Q: A tyrosine sits in a loop of the target, beside an otherwise helical site. What is this protein, and what faces it?

A: It is a four-helix bundle protein from an unclassified Chloroflexota bacterium, possibly just one domain, and the binder is a nanobody. Every structure and outcome here is a computed prediction, with nothing measured in an assay.

Q: These are the sequences, each numbered sequentially rather than by an antibody scheme.

Target: MPFRFEGLEIWHKAREFSAHIYEVTAKFPQHELYGLANQMNRASNAVALLIAEGAGLDTNALFNHRLGLAVGETFEVVSGSFLALDRKYLTAEKQAEIYEWGDELARKINAFRNTLR

Starting nanobody: QVQLVESGGRLVQTGGSLRLSCAASGDTSSIYLMGWFRQAPGKEREFVAAIYFIIDKLYYADSVAGRFTISRDNAKNTVALQMNSLKPEDTAIYYCAAALLTYSSRDDIYWGQGTQVTVSS

A model of the two together, with the target as the first chain:
């Protein structure tokens, strides 16, 4: 039997988002590998992990709370992309791309949360 | 909680080779990045090499590129640093560092105690 989270579109979208962030941060300067790159990578993975964890909880209220935390982690990634832009680690075009991916992911997570009411 | 233990540091001659190992224990399934830093007396800690586990990408400081090779050993939670063509300026304490997938930003990087490498003239 597959795990409940494997059937969730938002979990698959979070995995895609995280994979993309890891590719972006891999191009950051080496001195950021344990700094800003690590911060963004960690936050991007946390989105998928929180969705999967929430799907295993006993109630929709508990699940919804974890999904709210996942939205917060999505915001952290987007915020990090602005910091990376300020430091010229990526182009404005790449930052805008991350911004749009994060916005779409957060909207999809919040839309799913509405189904838990 | 993750603990990192380095091994293999010793005295070697200029031009020699040395292999360092770092073993991670504890909750190691969340590690996505492992690597090496070094610190010579009176200097700041500097990056040496690292592996991103997710995409298997390797990173090397310019000062060691072509001479050092970072690799995973048979367990995902163990990495090695093969150090060839050693120079006196490679003399330092070598520290293993690991970054973890956590919900908290405060405790997502762990360091070992270090292993001394000394390269004699």
């Amino acid at each position: 039997m597959p795990f409940r989270f494997e059937g969730l579109e938002i979990w698959h979208k979070a995995r895609e988002f995280s994979a993309h962030i890891y590719e972006v941060t891999a191009k950051f300067p080496q001195h950021e590998l344990y700094g800003l790159a690590n911060q963004m990578n960690r936050a991007s993975n946390a989105v998928a992990l929180l969705i999967a964890e929430g799907a295993g909880l006993d109630t929709n209220a508990l699940f919804n709370h974890r999904l709210g935390l996942a939205v917060g982690e999505t915001f952290e990634v987007v915020s990090g992309s602005f910091l990376a832009l300020d430091r010229k680690y990526l182009t404005a075009e790449k930052q805008a791309e991350i911004y749009e991916w994060g916005d779409e992911l957060a909207r999809k997570i919040n839309a799913f949360r509405n189904t838990l009411r | 909680q993750v603990q990192l233990v380095e091994s293999g540091g010793r005295l070697v001659q200029t031009g020699g080779s040395l292999r360092l190992s770092c073993a991670a224990s504890g909750d190691t399934s969340s590690i996505y990045l492992m690597g090496w830093f070094r610190q010579a007396p009176g200097k700041e800690r500097e990056f040496v090499a690292a592996i991103y586990f997710i995409i298997d990408k390797l990173y090397y400081a310019d000062s060691v590129a072509g001479r050092f090779t970072i690799s995973r050993d048979n367990a995902k939670n163990t990495v090695a640093l093969q150090m060839n063509s050693l120079k006196p300026e490679d003399t330092a304490i070598y520290y293993c560092a690991a970054a973890l997938l956590t919900y908290s930003s405060r405790d997502d990087i762990y360091w070992g105690q270090g292993t001394q490498v000394t390269v004699s003239s």

How do they meet?

A: In the model, the nanobody's Leu33, Phe37, Ala97, Ala99 and Ile109 gather around that tyrosine, the target's Tyr34. CDR2 lies by the target's Tyr22 and Ala26, while CDR3 reaches along the helix bearing Arg42 and Leu50. Each round makes replacements in the working design, the best nanobody so far.

Q: Is A50V/L100F/I109T predicted to bind more strongly or more weakly than the start?

A: More weakly. The binder's Ala50 grazes the target's Leu33 and Tyr34, its Leu100 has no steady partner, and its Ile109 rests against Tyr34. Threonine may give that ring less nonpolar cover, but the variant cannot be placed reliably, and any of the three replacements could be responsible.

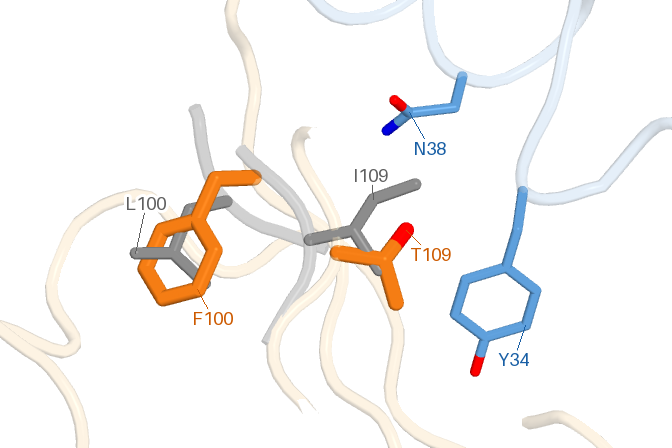
I109T and L100F near the target's Tyr34 and Asn38, overlaid on the earlier pose, with old side chains gray, new ones orange and target residues blue. Here and below, any dashes link polar atoms that lie close in one sampled model; a bond that most other predictions lack is treated as absent in the text.

Q: Does I54V/I55V retain less predicted affinity?

A: Yes, it retains less. In CDR2, Ile54 leans on the target's Tyr22, and Ile55 brushes Tyr22 and Ala26. Each valine is one carbon smaller, which might loosen the fit in this setting, though there is no dependable pose to confirm it.

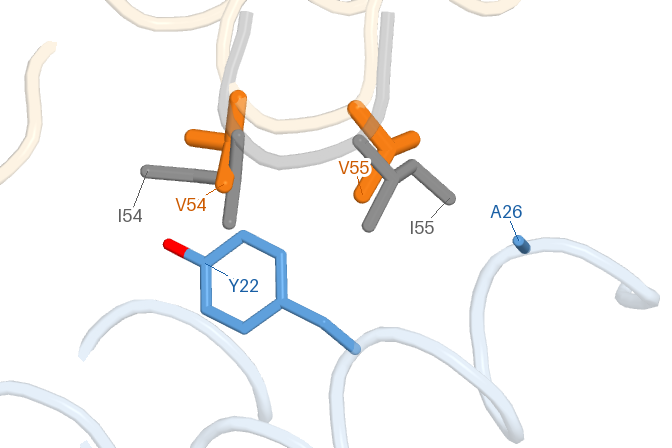
I54V and I55V with the target's Tyr22 and Ala26.

Q: After A99P, how well is the nanobody expected to bind?

A: Probably less well than before. Ala99, in CDR3, touches the target's Tyr34. Proline restricts the backbone and could shift the loop, but the variant's placement is uncertain, leaving the cause open.

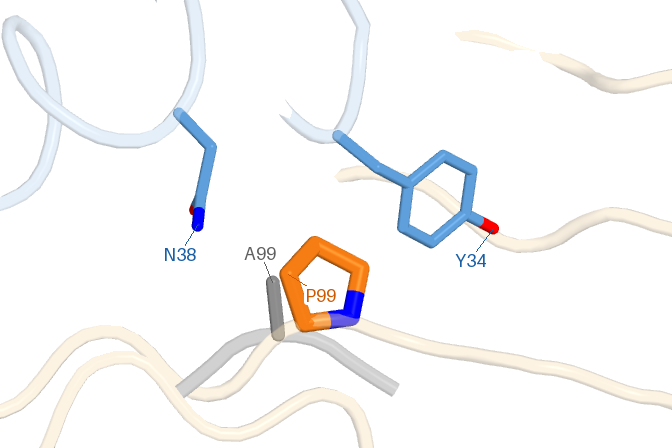
A99P beside the target's Tyr34 and Asn38.

Q: Should Y52F/Y59F count as a predicted downgrade?

A: Yes, a downgrade. Both CDR2 tyrosines touch the target's Leu33; Tyr52 also hydrogen-bonds to its Asn41, and Tyr59 to its Ala26 backbone. Phenylalanine keeps the rings but removes the hydroxyls. One or both may matter here, though no clear pose emerges and the effects cannot be separated.

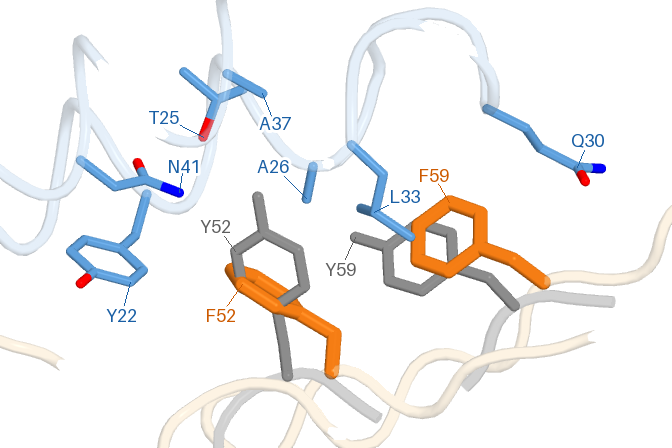
Y52F and Y59F among the target's Tyr22, Ala26, Leu33 and Asn41.

Q: Is I55V/A99P/L100S modelled as tighter or looser?

A: Neither; it is about level, so the start remains the working design. Pro99 meets the target's Tyr34 and Asn38, Ser100 skims Asn38 and Arg42, and Val55 just reaches Ala26. The binder's Tyr32 gains a hydrogen bond to the target's Asn41, while its Phe47 loses the target's Leu33. Proline fares poorly alone, so its companions apparently offset the cost.

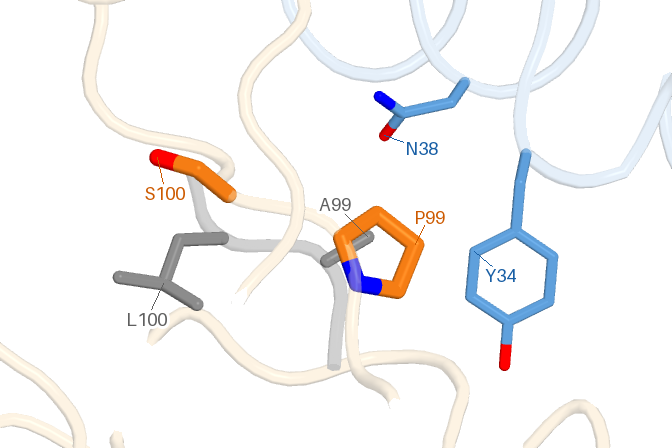
A99P and L100S near the target's Tyr34 and Asn38.

Q: Is Y52N/I54V/L100S a stronger or weaker binder in the prediction?

A: Stronger, and it becomes the working design. Asn52 only grazes the target's Tyr22 and Asn41, giving up the tyrosine's packing and hydrogen bond. Val54 keeps its contact with Tyr22, and Ser100, like the leucine, has no steady partner. The binder's Tyr32 now bonds to Asn41, perhaps helped by the room freed at 52, although no single replacement can take the credit.

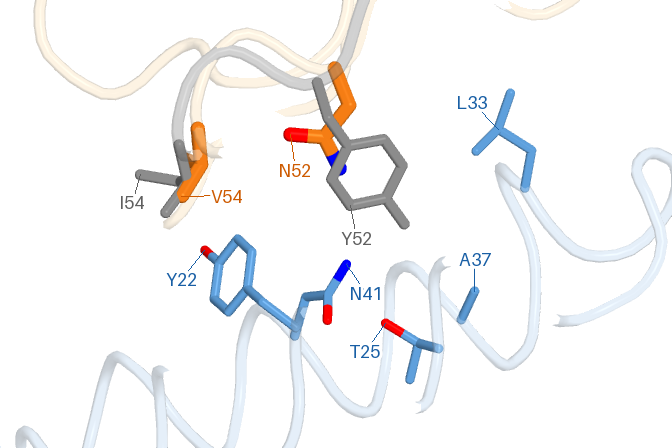
Y52N and I54V with the target's Tyr22, Leu33 and Asn41.

Q: Does Y32S/S104W hold less computed affinity than this working design?

A: Yes, far less, and its position on the target is unresolved. Tyr32, in CDR1, lies against the target's Tyr22 and hydrogen-bonds to Asn38 and Asn41; serine is probably too short to span them. The binder's Ser104 only skirts the target's Arg42, and a bulky tryptophan there could also be to blame.

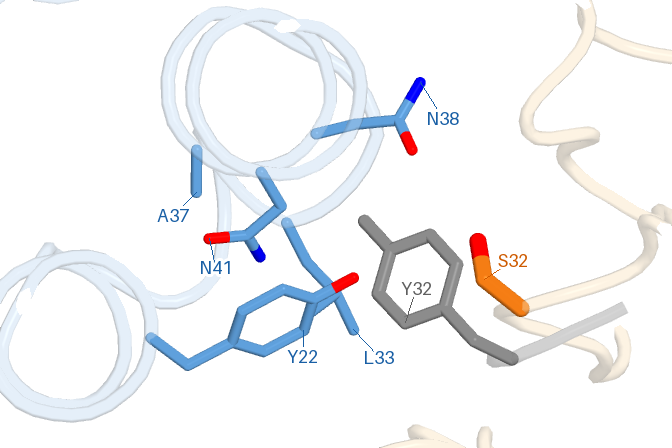
Y32S facing the target's Tyr22, Asn38 and Asn41.

Q: What is the binding forecast after Y59P?

A: Probably much poorer than before. In the working design, Tyr59 covers the target's Leu33. Proline removes the aromatic ring and the backbone NH, so it may both uncover that leucine and distort the binder's strand. No trustworthy pose is available to distinguish these effects.

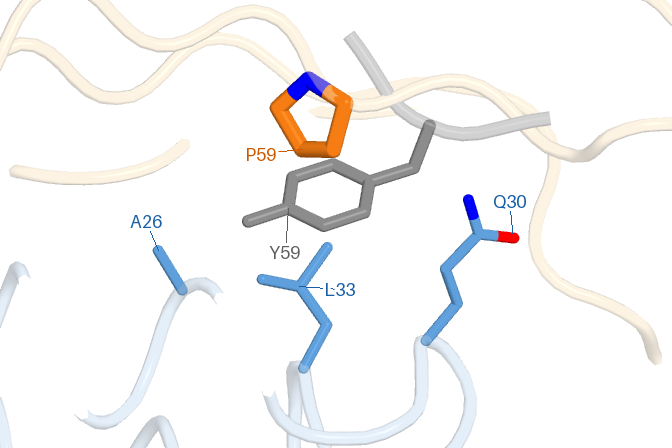
Y59P near the target's Ala26, Gln30 and Leu33.

Q: Would L33I/S105N be a step down in the predictions?

A: Yes, a large one, with no settled binding mode. The binder's Leu33 nestles against the target's Leu33 and Tyr34, whereas its Ser105 scarcely reaches the target's Arg42. Isoleucine branches closer to the backbone than leucine and may fit badly despite being equally hydrophobic, but S105N could contribute too.

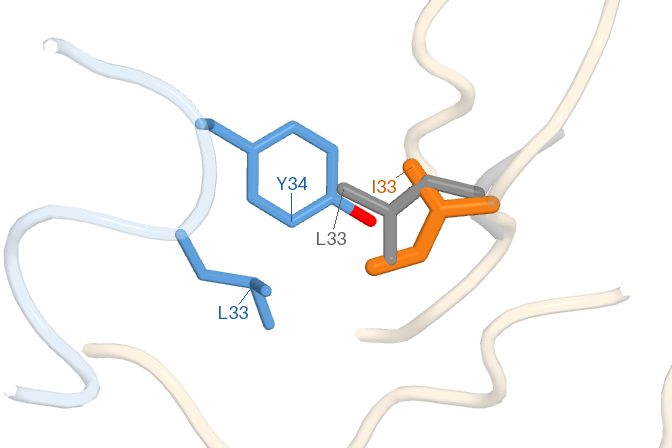
The binder's L33I, overlaid on the earlier pose, beside the target's Leu33 and Tyr34.

Q: Does Y32H come out tighter or looser?

A: Tighter, by prediction, and it is carried forward. Histidine hydrogen-bonds to the target's Tyr22 and Asn38, where tyrosine bonded to Asn38 and Asn41 and packed more broadly. The binder's Ile55 trades the target's Ala26 for Tyr22, while its Ala99 and Leu101 lose touch with Tyr34 and Tyr22, respectively. A smaller polar ring seems to suit these polar neighbours, though the contacts alone do not explain the gain.

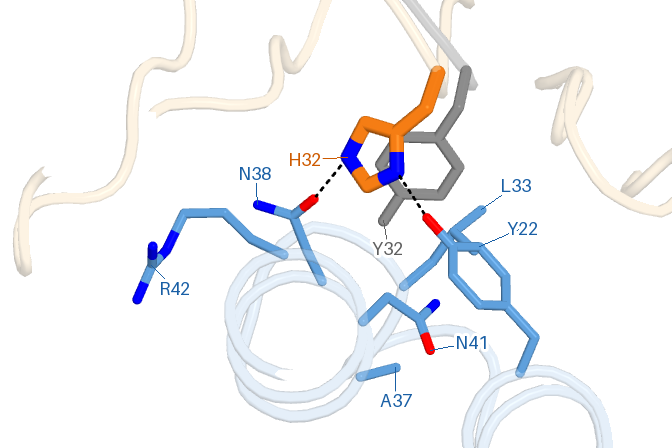
Y32H among the target's Tyr22, Asn38 and Asn41.

Q: Is G35N/L101S expected to be stronger or weaker than the working design?

A: Much weaker, and the model cannot seat it with confidence. The binder's Gly35 hydrogen-bonds through its backbone to the target's Tyr34, and its Leu101 lies against the target's Asn45. Adding a side chain at 35 may crowd the tyrosine, while serine at 101 offers less packing surface.

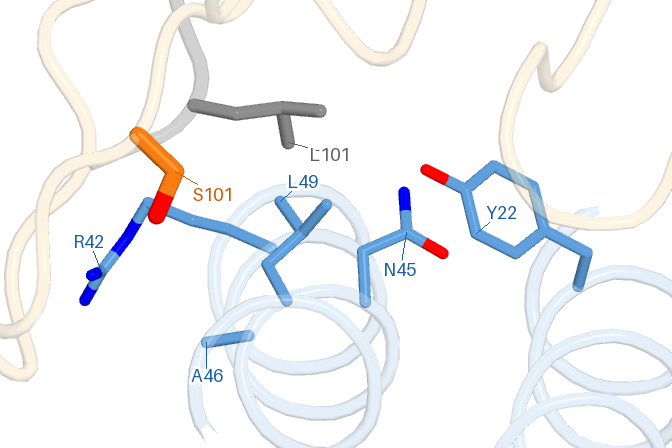
L101S near the target's Tyr22, Arg42 and Asn45.

Q: Does I55L/A97G/L101F give up predicted affinity?

A: Yes, a great deal. The binder's Ile55 contacts the target's Tyr22, its Leu101 meets Asn45, and its Ala97 both touches Tyr34 and bonds to it through the backbone. Glycine removes a methyl group and adds flexibility, while the other replacements change hydrophobic shape. Without a credible pose, none can be singled out.

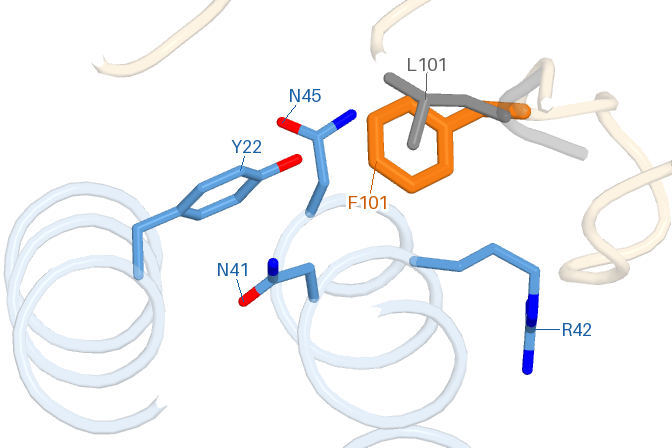
L101F, overlaid on the earlier pose, near the target's Tyr22, Asn41 and Asn45.

Q: How well should the nanobody bind after T102A/I109F?

A: The prediction is far less well than before, with the pose in doubt. In CDR3, Thr102 makes a backbone hydrogen bond to the target's Arg42, and Ile109 flanks Tyr34. Alanine could in principle keep that bond, so crowding by phenylalanine is plausible, but unproven.

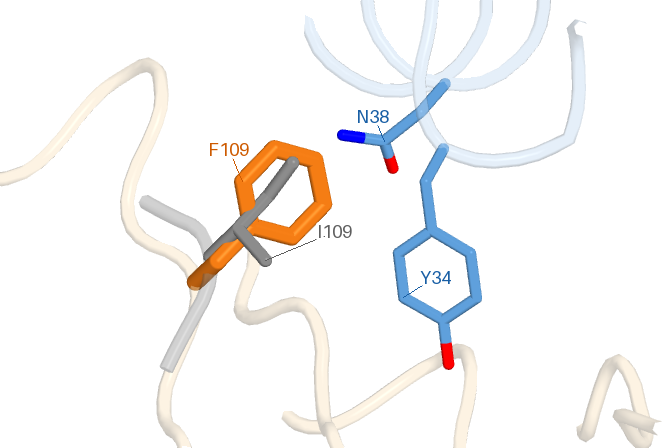
I109F beside the target's Tyr34 and Asn38.

Q: Is Y103L/S104T a computed downgrade?

A: No, an upgrade, and both replacements join the working design. The binder's Tyr103 touches the target's Leu50 and hydrogen-bonds to Glu53; leucine gives up that bond but settles against Ala46, Leu49 and Leu50. At the binder's 104, serine's backbone bond to the target's Arg42 gives way to a glancing contact from threonine. A better match to the nonpolar patch may explain the gain, though the two replacements are not compared separately.

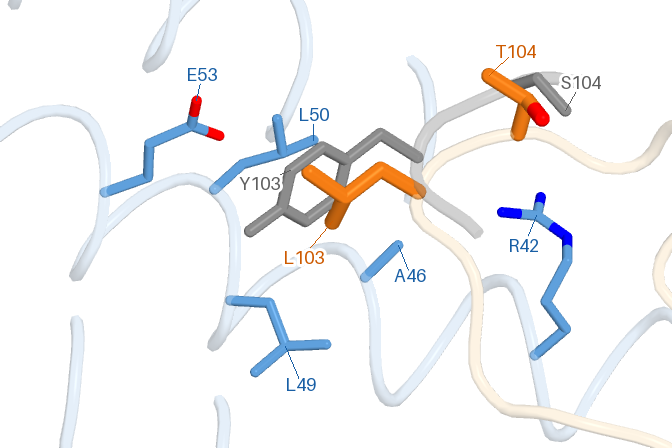
Y103L and S104T along the target's Arg42, Ala46, Leu49, Leu50 and Glu53.

Q: Relative to the working design, is H32Y/I55V predicted to be tighter or looser?

A: Tighter, so both are kept. The restored Tyr32 exchanges histidine's hydrogen bond to the target's Tyr22 for packing, and bonds to both Asn38 and Asn41. Val55 touches Glu23 as well as Tyr22. The binder's Tyr59 regains its bond to the target's Ala26 backbone, and its Ala99 and Leu101 again meet Tyr34 and Tyr22. Since histidine wins earlier, the gain may depend on Val55 or the altered CDR3.

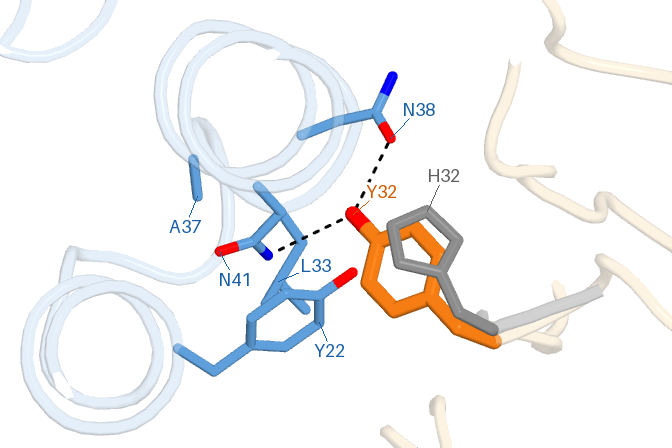
H32Y with the target's Tyr22, Asn38 and Asn41.

Q: Is Y32H/Y59K modelled as a stronger or weaker binder?

A: Far weaker, with no convincing pose. The binder's Tyr32 bridges the target's Asn38 and Asn41, while its Tyr59 bonds to the Ala26 backbone and lies across Gln30 and Leu33. Histidine has already proved acceptable at 32, so suspicion falls on lysine, a flexible, charged substitute for a flat ring, though this round does not isolate it.

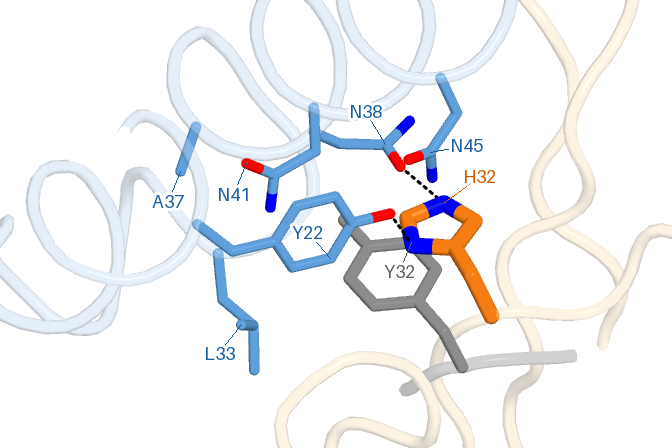
Y32H near the target's Tyr22, Asn38 and Asn41.

Q: Which design is best overall?

A: The one reached with H32Y/I55V, predicted to bind far better than the start through a confidently modelled interface. Its net replacements are Y52N/I54V/I55V/L100S/Y103L/S104T.

Final nanobody: QVQLVESGGRLVQTGGSLRLSCAASGDTSSIYLMGWFRQAPGKEREFVAAINFVVDKLYYADSVAGRFTISRDNAKNTVALQMNSLKPEDTAIYYCAAASLTLTSRDDIYWGQGTQVTVSS

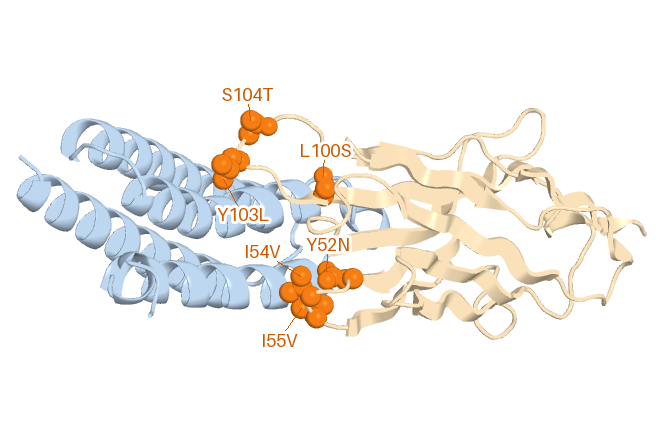
The final complex, with the target pale blue, the binder pale orange and side chains that differ from the start as orange spheres.

Q: What does this target want from a binder?

A: The predictions favor a snug, nonpolar pocket for the target's Tyr34, built from the binder's Leu33, Phe37, Ala97, Ala99 and Ile109, with backbone hydrogen bonds from Gly35 and Ala97. They favor a hydrogen-bonding ring at binder position 32, tyrosine or histidine depending on context, facing the target's Tyr22, Asn38 and Asn41. Tyrosine suits the binder's 59, over the target's Gln30 and Leu33. Leucines suit its 101, against the target's Tyr22 and Asn45, and its 103, on the Ala46, Leu49 and Leu50 patch. Valines at 54 and 55 serve beside the target's Tyr22 in a design that also has Asn52 and Ser100, although they fare worse in the starting sequence.

The predictions discourage reshaping the pocket around Tyr34, replacing the binder's Tyr59, putting serine at 32 or exchanging Leu101. Most of those warnings come from combined replacements with uncertain poses, so they mark places for caution rather than proven causes.